A minibinder for the replication termination protein of Bacillus vallismortis

The target was the replication termination protein of Bacillus vallismortis, a DNA-binding protein of the kind that halts replication forks.

Target sequence: MKEEKRSSTGFLVKQRAFLKLYMITMTEQERLYGLKLLEVLRSEFKEIGFKPNHTEVYRSLHELLDDGILKQIKVKKEGAKLQEVVLYQFKDYEAAKLYKKQLKVELDRCKKLIEKALSDNF

The site ran from a helix bearing H54, T55, Y58, R59, L61 and H62, across a hydrophobic patch around L35 and L37, to strands carrying K74, E84, V86 and Y88.

Starting binder sequence: GEEERREALREFAAEGRQIIEEILEEFEAEGNDDLEDMEMIMSIALTMIAQSEDERELARELIREAMARVRAAQAAQ

Predicted starting complex, target first:
């Protein structure tokens, strides 16, 4: 969709879009659990020093739920008769696939911009 | 047993309060004073980790207490 504010708002990929990509992939792998999600994501980027914060992680997940891409289910925790853990599954997998395809175009653009800057100036 | 359930609730409350404080710190650092957004994020965060109805009820209490504190701080400005 067209951004009303600026024609160049796609200069770099926003953190939220980046996190949603990982959540969609984790859902494809059947491992997007609510428990310890922040720790899992922070571990993913530990070596490059990117530390997603609580607000961005939870907002990203909320947007995927609110947009109808994911749904929340509760599954019985192994060995705990009355305890449940939250697991996320696709509600609309076609929308998830489209989201990833569109984001890949933006990621490819961002990669080229960064590579050009590094090549031209260093 | 009952003692294990009480310990689990204490652990949930401690974790929940820590998460809430980190969320509040992040909102303050961003200059974001949107109270509805703040409460929504807290609700999502604690709902994700709650493993029982007792923990879900405690989550609502923790969030209510946190939001009351935030509103009181706003009113003092």

The binder had 77 residues in three helices. Helix 1 met target H54 and T55, helix 2 lay across target Y58, and the following loop paired with the backbone of target E84. All structures and binding outcomes here come from computation, not experiment. Each design was made from the parent sequence, meaning the best so far, and only predicted gains were carried forward.

The first design, A50Y in the loop after helix 2, left predicted affinity about the same. Alanine had only grazed target E84, whereas tyrosine hydrogen-bonded through its backbone to target K74. Some packing against the target helix was lost, perhaps offsetting that bond.

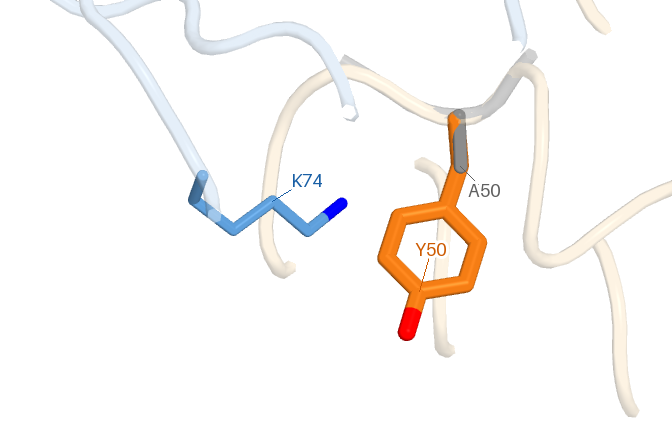
A50Y beside target K74, with the old side chain in gray, the new one in orange and the target in blue. These views use one predicted model apiece and draw its polar contacts as dashes; the discussion ignores those that don't recur across predictions.

D37E and M48F, both in helix 2, gave a predicted gain and entered the parent sequence. Glutamate preserved aspartate's salt bridge to target R59. Methionine had rested on target G34, L37, Y58 and L61, and the phenylalanine ring extended the packing to L32, Y33, L35 and Y88. Binder E30 also gained a salt bridge to target R59. An aromatic ring suits a patch of leucines and tyrosines, but neither change could be credited alone.

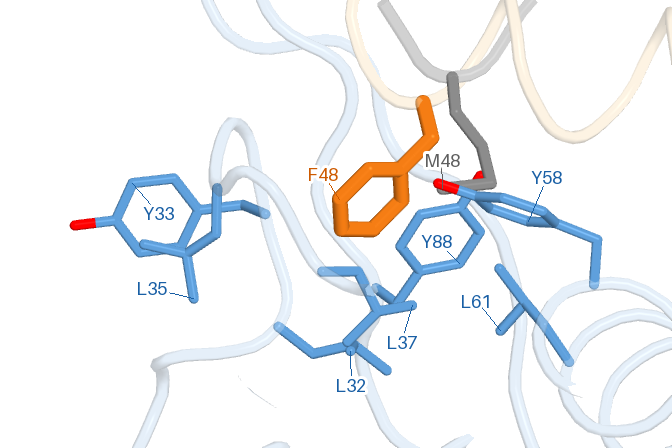
M48F among target L32, Y33, L35, L37, Y58, L61 and Y88.

E15W in helix 1, with I41N in helix 2, was strongly disfavored by the calculation. Binder E15 had hardly reached target K36, while I41 had leaned on target Y58 and R59. The new binder could not be placed reliably. Burying a polar amide where isoleucine had been is a plausible cause, although the tryptophan may have contributed.

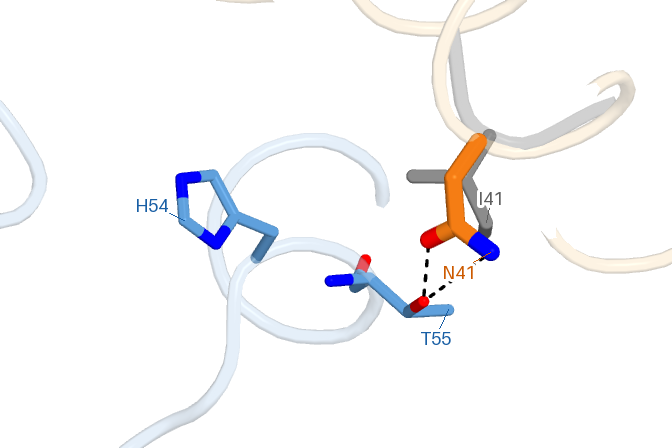
I41N near target H54 and T55, with the old binder superposed on the new pose.

E26L in helix 1 brought a large predicted loss. The glutamate had sat against target N53 and hydrogen-bonded to both the backbone and side chains of H54 and T55. A carboxylate is well suited to capping the exposed amides at the start of a helix. Leucine cannot do this, which probably explains why the model found no dependable pose.

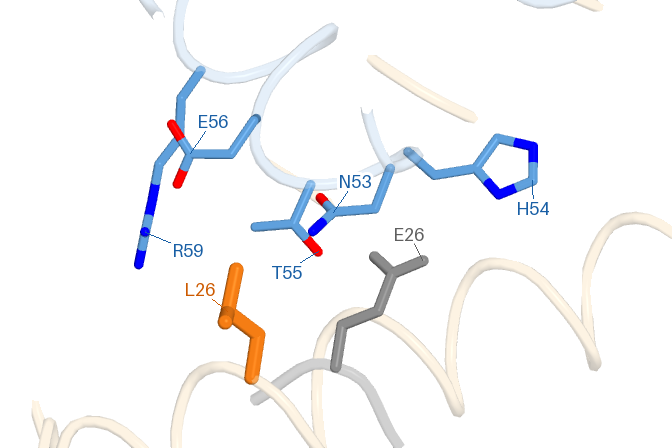
E26L with target N53, H54, T55, E56 and R59.

With E26Q and F27K, neighbors in helix 1, predicted affinity was far lower. The pair removed the charge from the hydrogen-bond network at target H54 and T55, along with a ring that had covered T55, and the binder's placement became uncertain. Glutamine may be a poor substitute for the carboxylate, but the accompanying lysine prevented a clean conclusion.

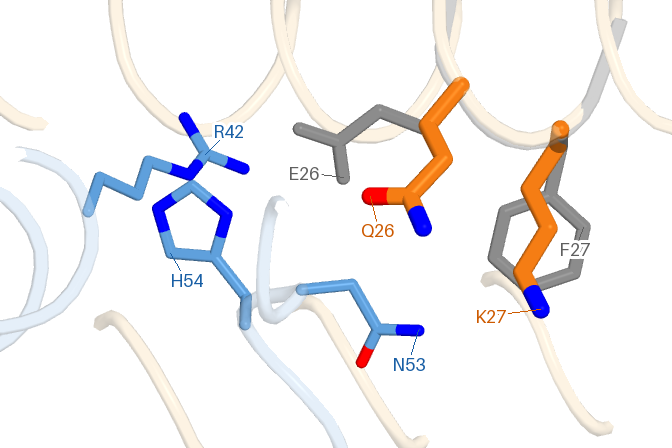
E26Q and F27K near target R42, N53 and H54, with the old binder overlaid on the new pose.

T47Y in helix 2 and R56Y in helix 3 were together predicted to impair binding. Threonine had packed against target V86, which its replacement scarcely met. At binder position 56, tyrosine traded a salt bridge with target E84 for packing and hydrogen bonds along that strand. Binder Q51 also lost its backbone pairing with target E84, and binder E53 its salt bridge to target K74. The new contacts apparently did not repay those losses.

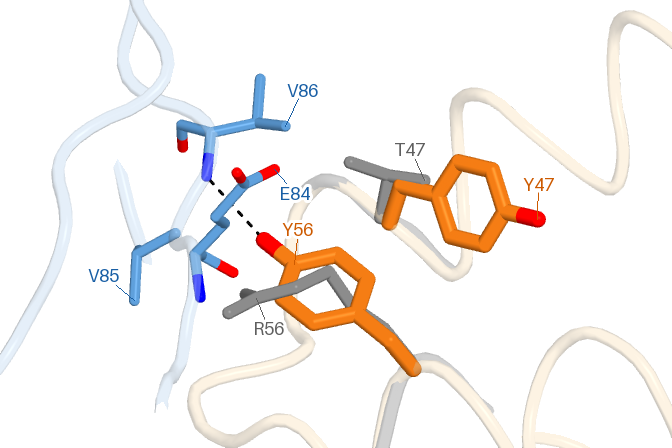
R56Y and T47Y along target E84, V85 and V86, with the old binder superposed on the new pose.

E36D and I41V in helix 2 made no appreciable difference to predicted binding, so neither was retained. Binder position 36 had no lasting target contact with either acid. The smaller valine packed against target T55 instead of Y58 and R59, suggesting that a shorter hydrophobic group was tolerated there.

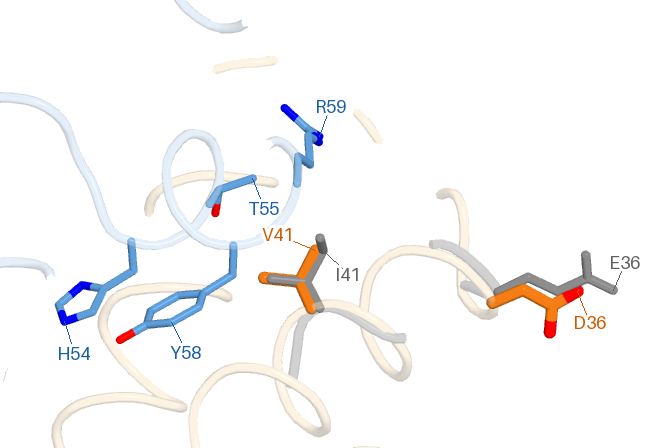
I41V and E36D with target H54, T55, Y58 and R59.

I19V in helix 1, combined with the reversion F48M, was neutral in the calculation. Valine largely withdrew from target H54. Methionine covered less of the hydrophobic patch but still met target L37, Y58 and L61, and its backbone bonded to that of L35. The ring thus appeared dispensable, though it stayed in the parent sequence.

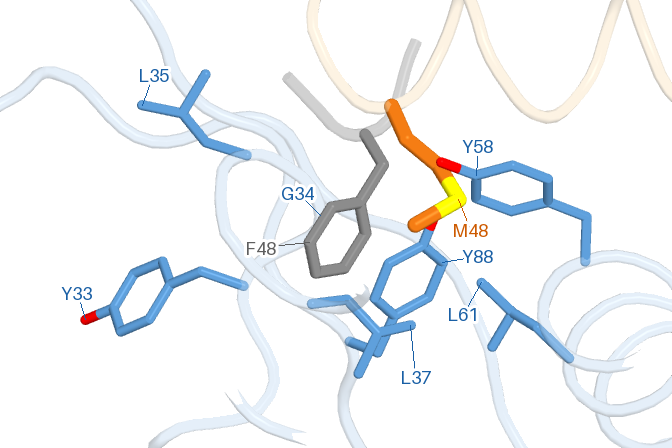
F48M among target Y33, G34, L35, L37, Y58, L61 and Y88.

Pairing F48M with Q74R in helix 3 also left predicted affinity level. Neither residue at binder position 74 engaged the target steadily. Methionine this time touched target L32, L37, L61 and Y88 and again made the backbone bond to L35, further evidence that either large hydrophobic side chain could serve.

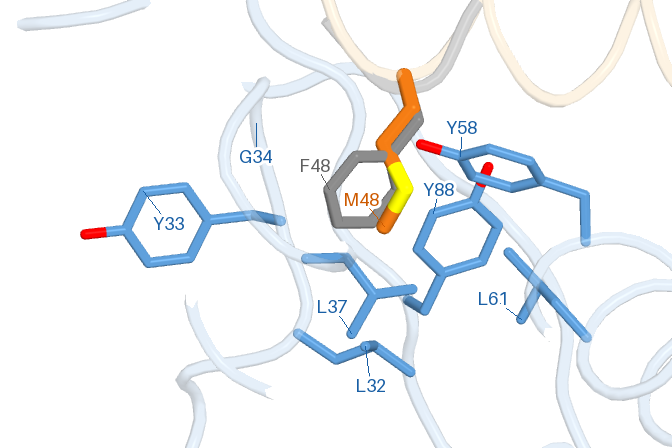
F48M against target L32, Y33, G34, L37, Y58, L61 and Y88.

I44T in helix 2 and E55A in helix 3 were expected to help, and both were carried forward. Threonine met the same target residues as isoleucine, Y58, L61 and H62, while binder position 55 remained outside the interface. Nearby, binder I41 shifted from target Y58 to T55, and binder E30 lost its salt bridge to target R59. These contacts did not account for the gain.

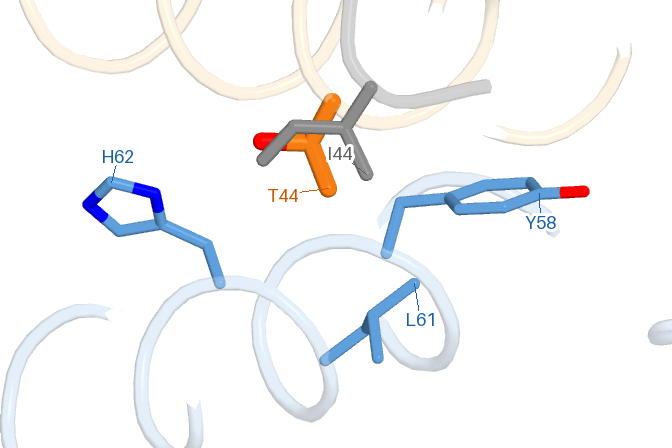
I44T beside target Y58, L61 and H62.

I41Q, alone in helix 2, was predicted to impair binding severely. Isoleucine had been tucked against target T55 and R59, and with glutamine no trustworthy arrangement emerged. Taken with the asparagine design, this suggested that the position needs a nonpolar side chain, since an amide there would shed water without necessarily finding hydrogen-bond partners.

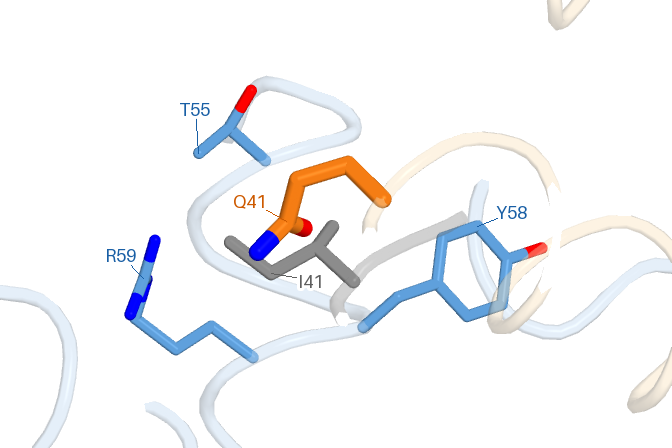
I41Q with target T55, Y58 and R59.

I41V, now on its own, gave higher predicted affinity and joined the parent sequence. Valine stayed against target T55 but released R59, which regained its salt bridge to binder E30. The shorter side chain may have given the arginine room. The same change had been neutral alongside E36D and before I44T and E55A, so its benefit seemed to depend on context.

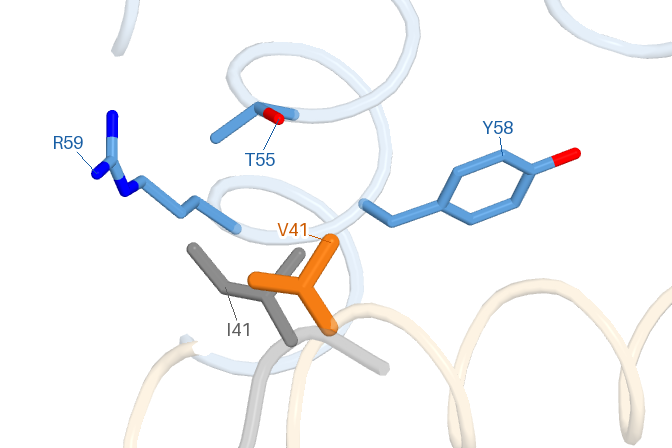
I41V with target T55, Y58 and R59.

S43R in helix 2, with Q51E in the following loop, produced neither a predicted gain nor a loss. Binder position 43 had no persistent target partner before or after. Glutamate kept glutamine's backbone pairing with target E84 and added packing on L82 and V85. Such pairing needs no particular side chain, which may explain the tolerance.

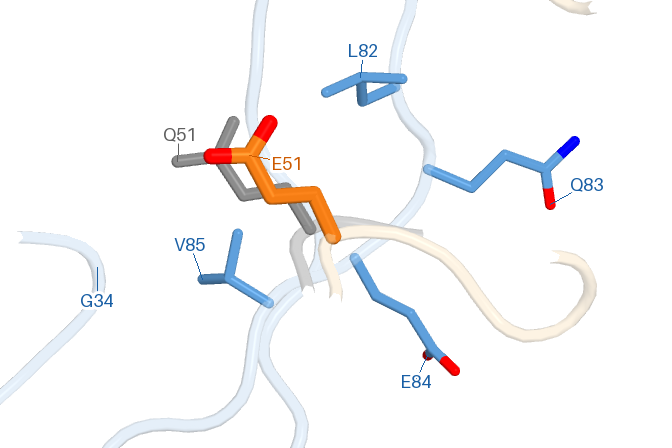
Q51E near target G34, L82, Q83, E84 and V85.

T47Y by itself in helix 2 was disfavored by the calculation. Threonine had only brushed target Q72, V86 and Y88. Tyrosine made fuller contact with Q72 and V86, but binder S52 lost its backbone bond to target E84. Both designs containing T47Y lost a backbone bond to that residue, so the bulky ring may have disturbed the loop's fit against the strand.

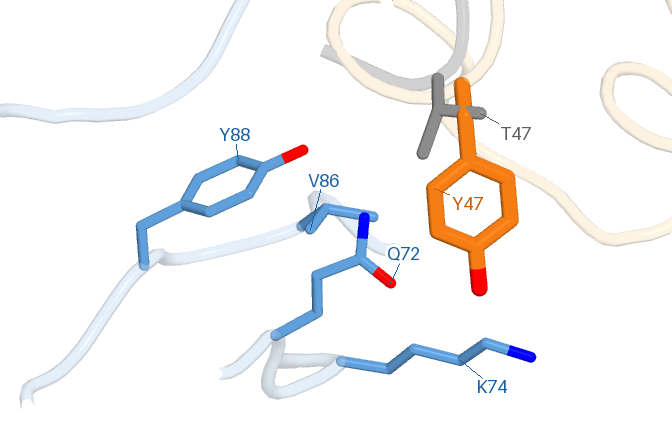
T47Y beside target Q72, K74, V86 and Y88.

E30Y in helix 1 and E37Q in helix 2 were expected to hurt. Both glutamates had formed salt bridges with target R59. Glutamine retained only a hydrogen bond to it, and tyrosine merely skimmed target N53. Losing the charge pairing probably outweighed any relief of repulsion between binder E30 and target E56.

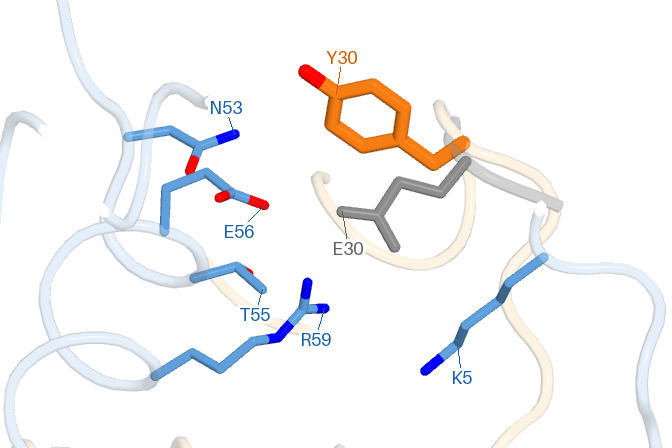
E30Y with target K5, N53, T55, E56 and R59.

S43R alone, in helix 2, was predicted to improve binding and was kept. Neither serine nor arginine held a stable contact with the target, and the rest of the interface was unchanged, so the contacts offered no explanation. Arginine's greater helix propensity might have mattered, though no benefit had shown when Q51E accompanied it.

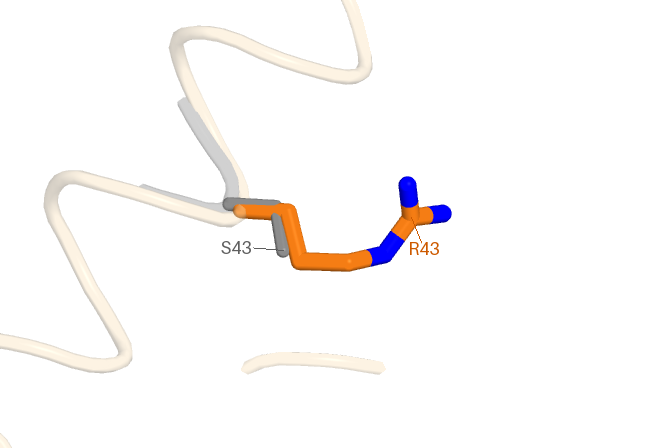
S43R, with no target residue near enough to be drawn.

S52L in the loop and R56D in helix 3 gave a slight predicted loss and were dropped. Leucine preserved the backbone bond to target E84 and added packing on L82. Aspartate gave up arginine's salt bridge and hydrogen bond to target E84 and paired with target K74, while binder E53 switched from that lysine to target K76. Removing the repulsion between arginine and lysine may not quite have compensated for the lost contacts.

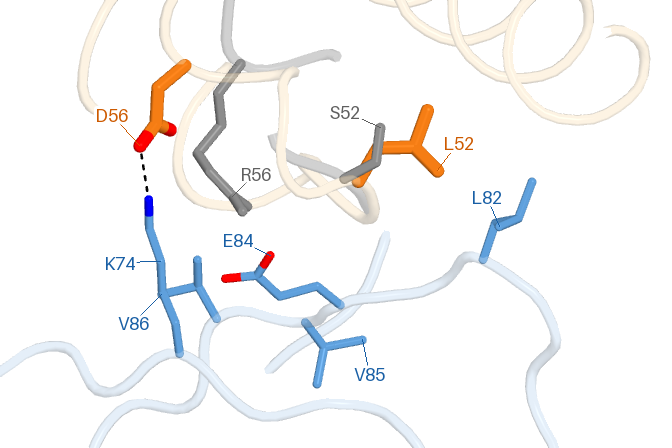
R56D and S52L near target K74, L82, E84, V85 and V86.

The best design overall was the one made by adding S43R alone. It carried D37E, I41V, S43R, I44T, M48F and E55A, had a confidently modelled interface, and showed a large predicted gain over the start.

Final binder sequence: GEEERREALREFAAEGRQIIEEILEEFEAEGNDDLEEMEMVMRTALTFIAQSEDARELARELIREAMARVRAAQAAQ

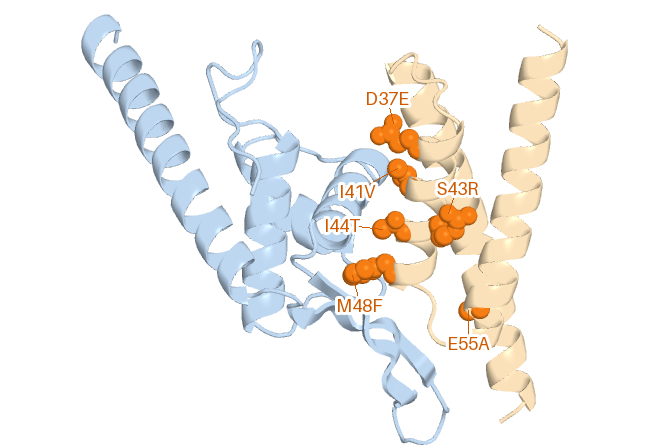
The final complex, with the target in pale blue, the binder in pale orange and side chains that differ from the start as orange spheres.

For this target, the predictions favor a binder with glutamate at position 26 to cap the helix at target H54 and T55, and acids at 30 and 37 to pair with target R59. They favor a compact nonpolar residue at binder position 41, with valine best in the later background, and a large hydrophobic one at 48, either phenylalanine or methionine, over target L37, Y58 and L61. Threonine serves at binder position 44, against target Y58. At the strand, they favor keeping the backbones of binder residues 51 and 52 paired with target E84, supported by binder R56, and they favor arginine at 43 for reasons the contacts leave open. They argue against leucine at binder position 26, an amide at 41 and tyrosine at 47. More tentatively, because those changes came in pairs, they also disfavor removing the binder's charges that face target R59 and E84.